The binder covers a patch that runs from a target helix into the loop after it, a stretch mixing greasy side chains, acidic side chains and exposed backbone. The target is a DUF507 family protein from a Deltaproteobacteria bacterium, and the sequence shown may be only one domain of it. No assay stands behind this post: the structures are modelled, and every effect on binding is a computer prediction.

Target sequence: MKIYRGKIRPISEEIVKTLTAEGDIEVSPEQMEEVILDVEAIIKEYLRLEEELNRQARDLLQIRGMSYTEFGRVRRELAEEKKIEIGDRALHWIAHQIIECFMINNRVSEIFSEDWVLRKKIIKVFDTHLGLEEQIDKEARARIKNIAEGTPEWEIEYQKIFNQLAKKKGLL

Starting binder sequence: MDEEEIIEKLRERVKKIVEKKIKEMVENGEDIDIEEFMEEVKGYLYEVPEPFRPKFANYMLKWLRRLARRLQQ

Structure prediction before any mutation:
């Protein structure tokens, strides 16, 4: 999953402020910043775990002498072992972690809505902010030919193309 | 299984116990006393390692308050 790091704060802020304004959760004005930072930390931690997962999958391919065509399968197996959701379920997993945080942390004093309502609203915020980044991600990947994903060469080329497209579309 | 996973399983087990008792009380036409369940949940704190007791308590009390609001609908 690609989340542009400049979007982490705007997404986190909108999640907490929307849920508060719509009466889904109760957060005092004094605690608002800290709750937003809690949500940011959850998003950052997911991205860190995904990077670690990708690194471990690449290491296993090399240690076992496996083709890079096995990368997706090995990555999924590692994700299952670590109990982390990836791919299409990534946003659901992140939303679950956010709700768990609200349940555990006393900075969110009350939760008035059911989990499915909270999850739906949280995912909608992600979808609103990441539509352009997802489009750019798909276009950048389509432009990279003859370089295997997971290699350093792929990563350099991907970042170059992504930044060019982001500037063209006004994201940067 | 790490301690966070064990505690998560304990939370889910306690939720199922409370939900089952509430279902039985509703089926029997009995009044539901949410404060009785608050005391029952507090009893499970002894099963939680001390560093994790605040997280367990916060979670379970919020869950019970959410449940109480649903029952009043």

The starting binder is a 73-residue minibinder that works mostly through helix 3, with some help from helix 1. In the middle of helix 3, Lys62 extends its side chain to the target backbone at Phe102, Met103, Asn105 and Val108, and lies against Met103. Nearby, Lys55 and Asn58 pack on target Ile104, Asn58 also hydrogen-bonds to that residue's backbone, and Tyr59 covers Met103. Further along come four arginines: Arg65 and Arg69 pair with target Glu110, Arg66 with Asp115, and Arg70 with Glu114. From helix 1, Arg11 pairs with Glu100 and Glu5 with Lys83, while Glu8 sits near Glu100, a like charge. Each step below mutates the working design, which at first is this starting binder.

Will Y59M + R70Q let the binder engage the target more strongly?

Prediction: No, far less strongly, so the working design stays as it was. Tyr59 had been lying on target Met103, and Arg70 had been paired with Glu114. With both changed, the model no longer settles on a trustworthy placement for the binder. Methionine is greasy but has no aromatic ring, and glutamine has no charge to offer Glu114. Either loss could matter, and this step can't separate them.

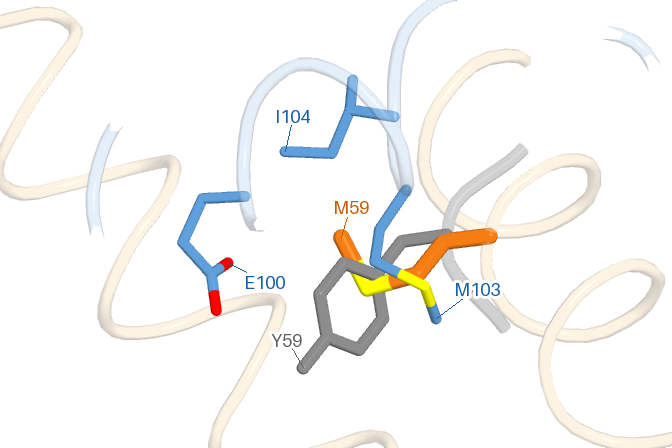
Y59M on helix 3 of the binder, old side chain in gray and new one in orange, with target residues Glu100, Met103 and Ile104 in blue. Throughout, dashed lines are the polar contacts of just the one model drawn; the text goes by what most predictions agree on, which may be fewer bonds.

Would you expect R66W to help this binder engage the target?

Prediction: No, it should hinder engagement, and the mutation is dropped. Arg66 packs on target Met103 and Ile111, hydrogen-bonds to the backbone of Ser113 and forms a salt bridge with Asp115. Trp66 rests on Phe112 and Glu114 instead, while neighboring Arg65 picks up a hydrogen bond to the backbone of Ser109. The likely cost is charge: tryptophan has none with which to answer Asp115.

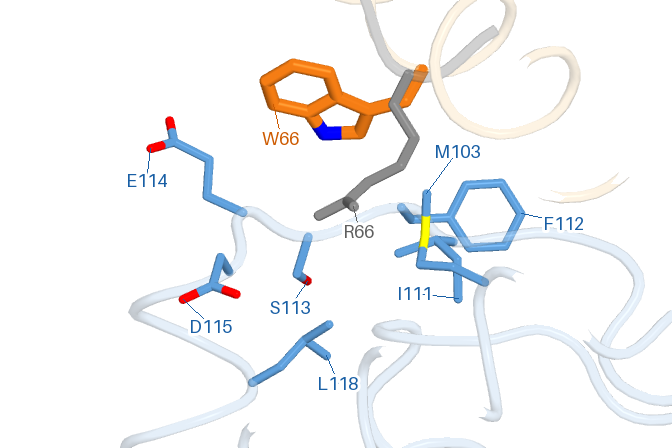
R66W on the binder, with target residues Met103, Ile111, Phe112, Ser113, Glu114, Asp115 and Leu118.

Is binding better after R70P, or not?

Prediction: Not. It's worse, and Arg70 stays in the working design. Arg70 sits near the end of helix 3, paired with target Glu114, and Pro70 makes no lasting contact. Elsewhere, Tyr59 gains a hydrogen bond to Glu100 and touches Ile104, but Arg11 loses its salt bridge with Glu100. The simplest inference is that an uncharged residue can't replace arginine beside an acidic one.

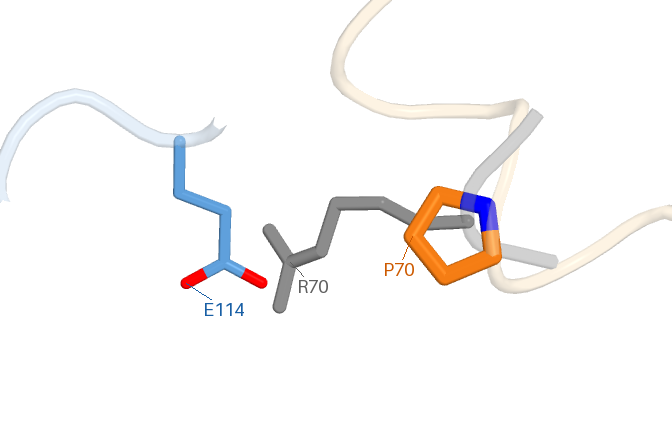
R70P on the binder, with target residue Glu114.

Tell me what E8K + R69N does to affinity for the target.

Prediction: Lowers it, so neither mutation is kept. On helix 1, the new Lys8 removes a like charge near target Glu100 but only grazes that residue. On helix 3, Arg69 had a salt bridge with Glu110, a hydrogen bond to the backbone of Ile111 and packing on Phe112, and Asn69 holds on to none of these. Asparagine is shorter and uncharged, which may explain the drop, though the two mutations were made together.

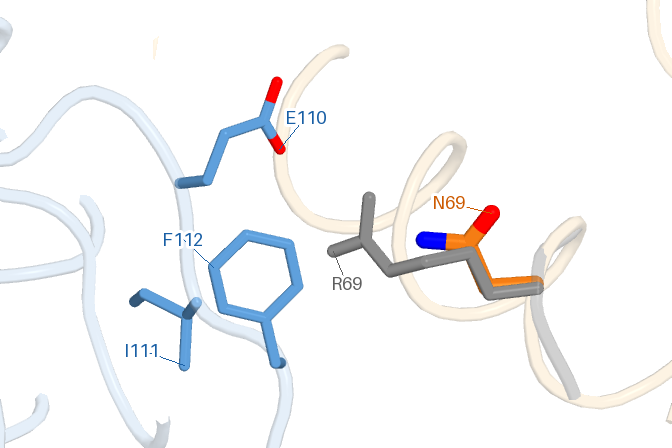
R69N on the binder, with target residues Glu110, Ile111 and Phe112.

State how the E8R + Y59L substitution alters the interaction between the binder and the target.

Prediction: The interaction is greatly diminished, and the working design is unchanged. Before the step, Glu8 sits near like-charged Glu100 and Tyr59 covers Met103. Afterward the model gives no placement worth trusting, so the new contacts can't be read. Leucine, like methionine before it, is greasy without being aromatic, which hints that the ring matters at position 59. E8R came along too, so the hint falls short of proof.

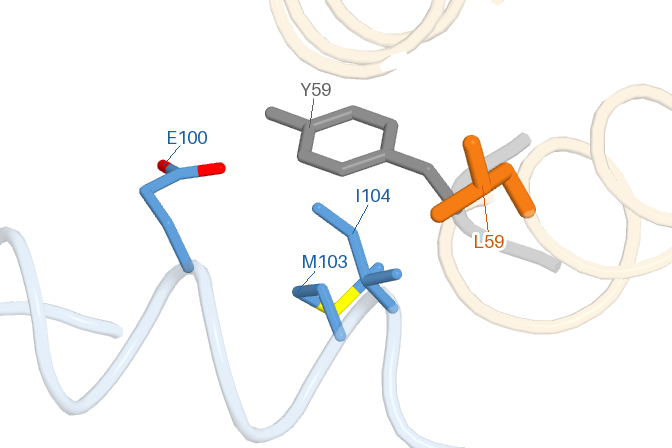
Y59L on the binder, with target residues Glu100, Met103 and Ile104.

Does K62E leave the binding affinity of the binder intact?

Prediction: No, affinity drops sharply, and Lys62 stays. This is a single mutation, so the effect belongs to position 62. The lysine's side chain had been hydrogen-bonded to the backbone of four target residues, Phe102, Met103, Asn105 and Val108, and with glutamate there the modelled complex loses its definition. Swapping a positive charge for a negative one on a surface this rich in acidic residues is a plausible cause.

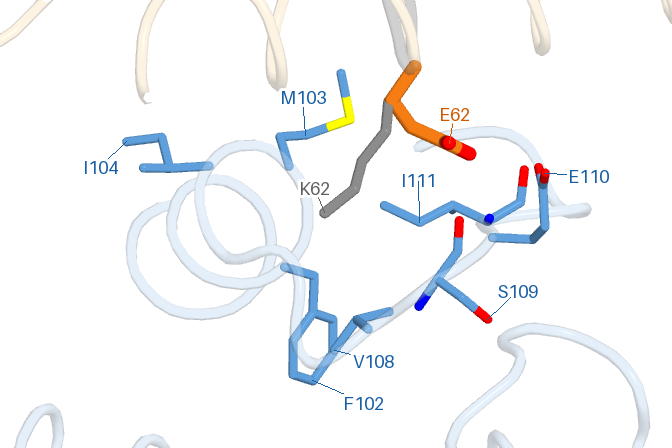
K62E laid onto the earlier design's pose, with target residues Phe102, Met103, Ile104, Val108, Ser109, Glu110 and Ile111.

Will K62W let the binder engage the target more strongly?

Prediction: No, much less strongly, and the working design again keeps Lys62. The same set of backbone hydrogen bonds is at stake, along with the packing on Met103, and again no reliable arrangement emerges. Tryptophan offers plenty of greasy surface, but it is bulky and lacks lysine's charge, so surface alone doesn't seem to meet the need here.

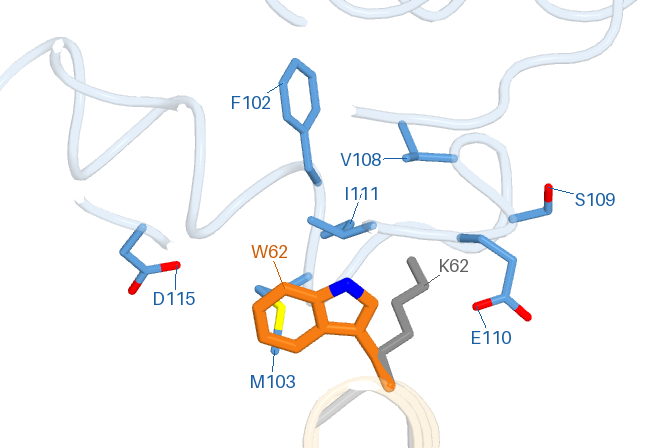
K62W laid onto the earlier design's pose, with target residues Phe102, Met103, Val108, Ser109, Glu110, Ile111 and Asp115.

Would you expect Y59V + R69N to help this binder engage the target?

Prediction: No, it should hinder engagement badly, and both mutations are discarded. Tyr59 gives up its cover over Met103, and Arg69 its links to Glu110, Ile111 and Phe112. R69N has appeared before, paired with E8K, and that version lost ground but kept a readable interface. Here the interface can't be read at all. That makes small, ring-free valine a reasonable suspect, though not a proven one.

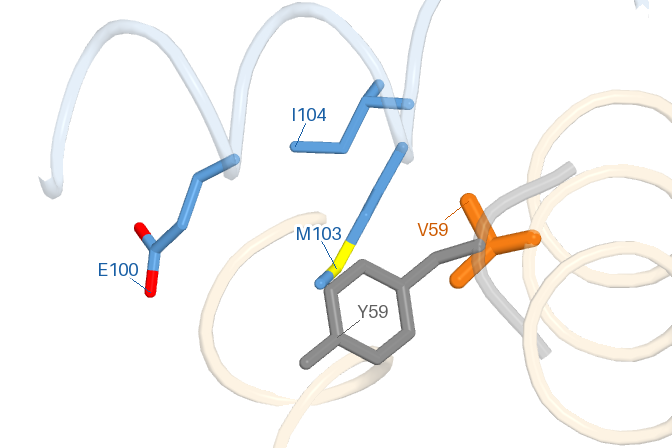
Y59V on the binder, with target residues Glu100, Met103 and Ile104.

Is binding better after R66K, or not?

Prediction: Not. It's far worse, and Arg66 remains. Lysine keeps the positive charge that Asp115 calls for, yet the model can't place the complex with confidence. So charge alone doesn't appear to be enough at position 66. Arginine's larger charged group may be what lets it serve both Asp115 and the backbone of Ser113. Why this mild-looking swap falls further than tryptophan did, the contacts don't say.

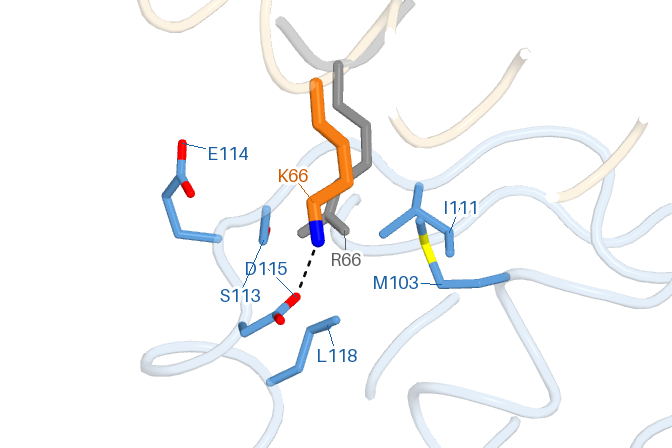
R66K on the binder, with target residues Met103, Ile111, Ser113, Glu114, Asp115 and Leu118.

Tell me what E4L + P54E does to affinity for the target.

Prediction: Raises it, and both mutations enter the working design. Neither Glu4 on helix 1 nor Pro54 on helix 3 had a lasting contact with the target. Leu4 has none either, and Glu54 just brushes Asn106. The visible change is at Tyr59, whose backbone now hydrogen-bonds to the backbone of Met103. Glutamate suits a helix better than proline does, which may help helix 3 settle, but the contacts don't settle the matter or divide the credit.

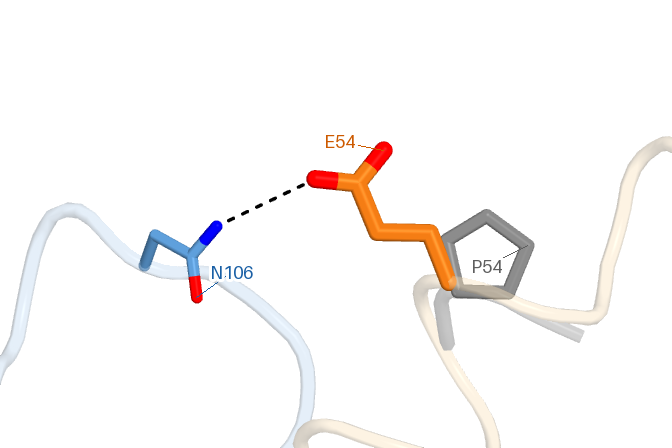
P54E on the binder, with target residue Asn106.

State how the K62Y + R66Y substitution alters the interaction between the binder and the target.

Prediction: The interaction is greatly diminished, and the working design keeps both residues. Lys62 currently reaches the backbone of Phe102, Asn105 and Val108, while Arg66 holds Ser113 and Asp115. With two tyrosines in their place, no dependable pose is left. Tyrosine can hydrogen-bond but carries no positive charge, and this step removes two such charges at once.

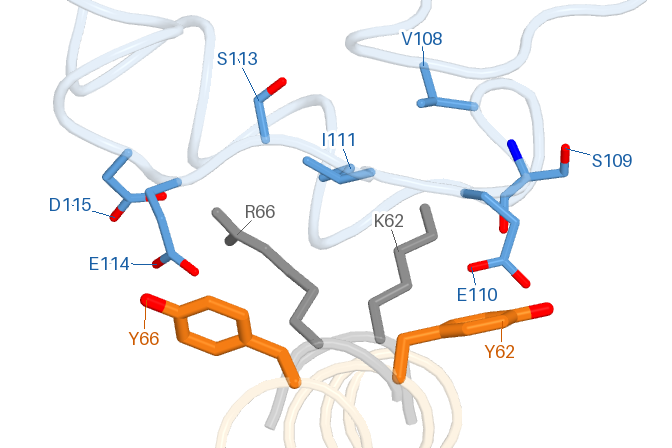
K62Y + R66Y laid onto the earlier design's pose, with target residues Val108, Ser109, Glu110, Ile111, Ser113, Glu114 and Asp115.

Does L64I leave the binding affinity of the binder intact?

Prediction: No, affinity actually increases, and Ile64 joins the working design. Position 64 is on helix 3 but has no lasting contact with the target, before or after. Leucine and isoleucine are the same size and equally greasy, differing only in where they branch. Any benefit is presumably indirect, through the binder's own packing, and the contacts don't explain it.

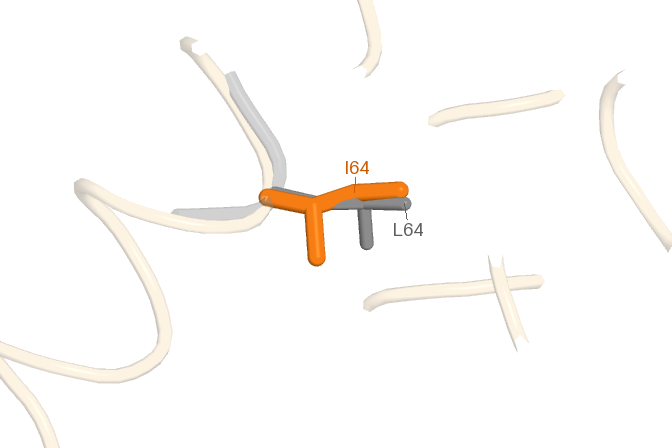
L64I on the binder, with no target residue close enough to be drawn.

Will K62I + R65E let the binder engage the target more strongly?

Prediction: No, far less strongly, so neither mutation is carried forward. Ile62 can't make the side-chain hydrogen bonds that Lys62 makes to the target backbone. Glu65 puts a negative charge where Arg65 had been paired with Glu110, so like now faces like. The model loses its grip on the complex, and either mutation might be responsible.

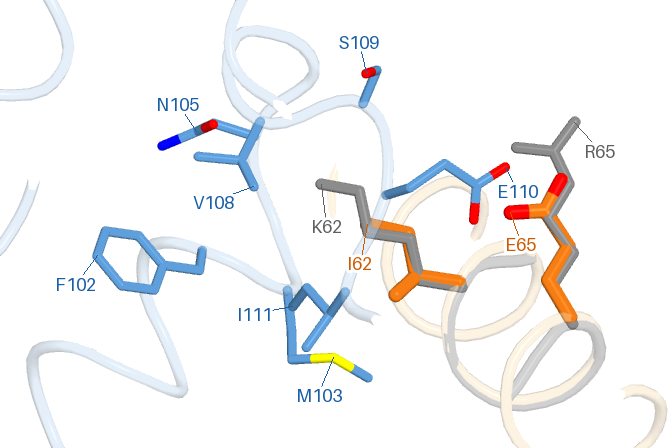
K62I + R65E laid onto the earlier design's pose, with target residues Phe102, Met103, Asn105, Val108, Ser109, Glu110 and Ile111.

Would you expect K42R + K55A to help this binder engage the target?

Prediction: Yes, it should help, and both mutations are kept. Position 42, on helix 2, has no lasting contact with the target as lysine or as arginine. Position 55 packs on Ile104 either way. Alanine is small and nonpolar, so it may sit more comfortably against isoleucine than a charged lysine does, but K42R arrived in the same step and the gain can't be assigned.

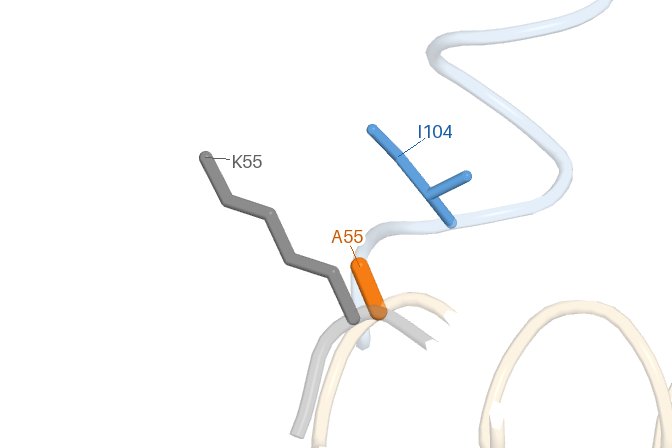
K55A on the binder, with target residue Ile104.

Is binding better after R11K + K62G, or not?

Prediction: Not. It's far worse, and the working design stands. Lys11 would keep the positive charge that Arg11 offers Glu100. Gly62, however, has no side chain to reach the backbone of Phe102, Met103, Asn105 and Val108 or to cover Met103 and Ile111. No trustworthy pose survives. The missing side chain is the likelier cause, given how other replacements at 62 fared, but R11K isn't cleared.

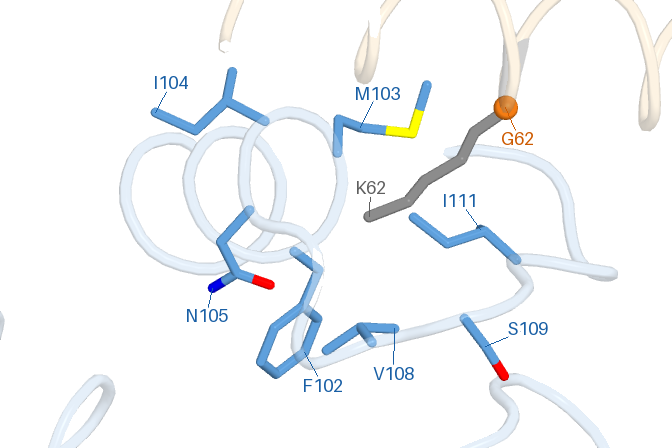
K62G laid onto the earlier design's pose, with target residues Phe102, Met103, Ile104, Asn105, Val108, Ser109 and Ile111.

The best design overall is therefore the one carrying E4L, P54E, L64I, K42R and K55A, predicted to bind far better than the starting binder.

Final binder sequence: MDELEIIEKLRERVKKIVEKKIKEMVENGEDIDIEEFMEEVRGYLYEVPEPFREAFANYMLKWIRRLARRLQQ

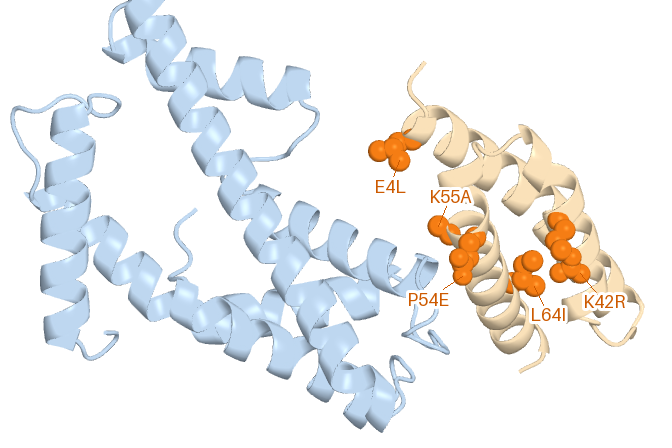
The whole final complex, target in pale blue and binder in pale orange, with the side chains that differ from the start shown as orange spheres.

What does this target want from a binder? The predictions favor a helix that brings a lysine to position 62, where its side chain can reach the backbone between Phe102 and Val108. Glutamate and tryptophan each failed there alone, and tyrosine, isoleucine and glycine failed in company. Position 66 favors arginine specifically, since neither lysine nor tryptophan could stand in for it beside Ser113 and Asp115. Position 70 favors a positive charge facing Glu114; proline was worse alone, and glutamine failed alongside Y59M. Arginines at 65 and 69 also look worth keeping opposite Glu110, though both were tested only in combinations. Tyrosine seems best at 59, against Met103 and Ile104, with the same caution, because methionine, leucine and valine all arrived with a partner. Next to Ile104, a small nonpolar residue at 55 is at least tolerated. The things to avoid are negative charge facing the target's acidic residues and greasy bulk in place of the key lysine and arginines. The predicted gains, meanwhile, all came from steps that left those charged contact residues alone, mostly at positions with little or no contact with the target, so the rest of the binder deserves attention too.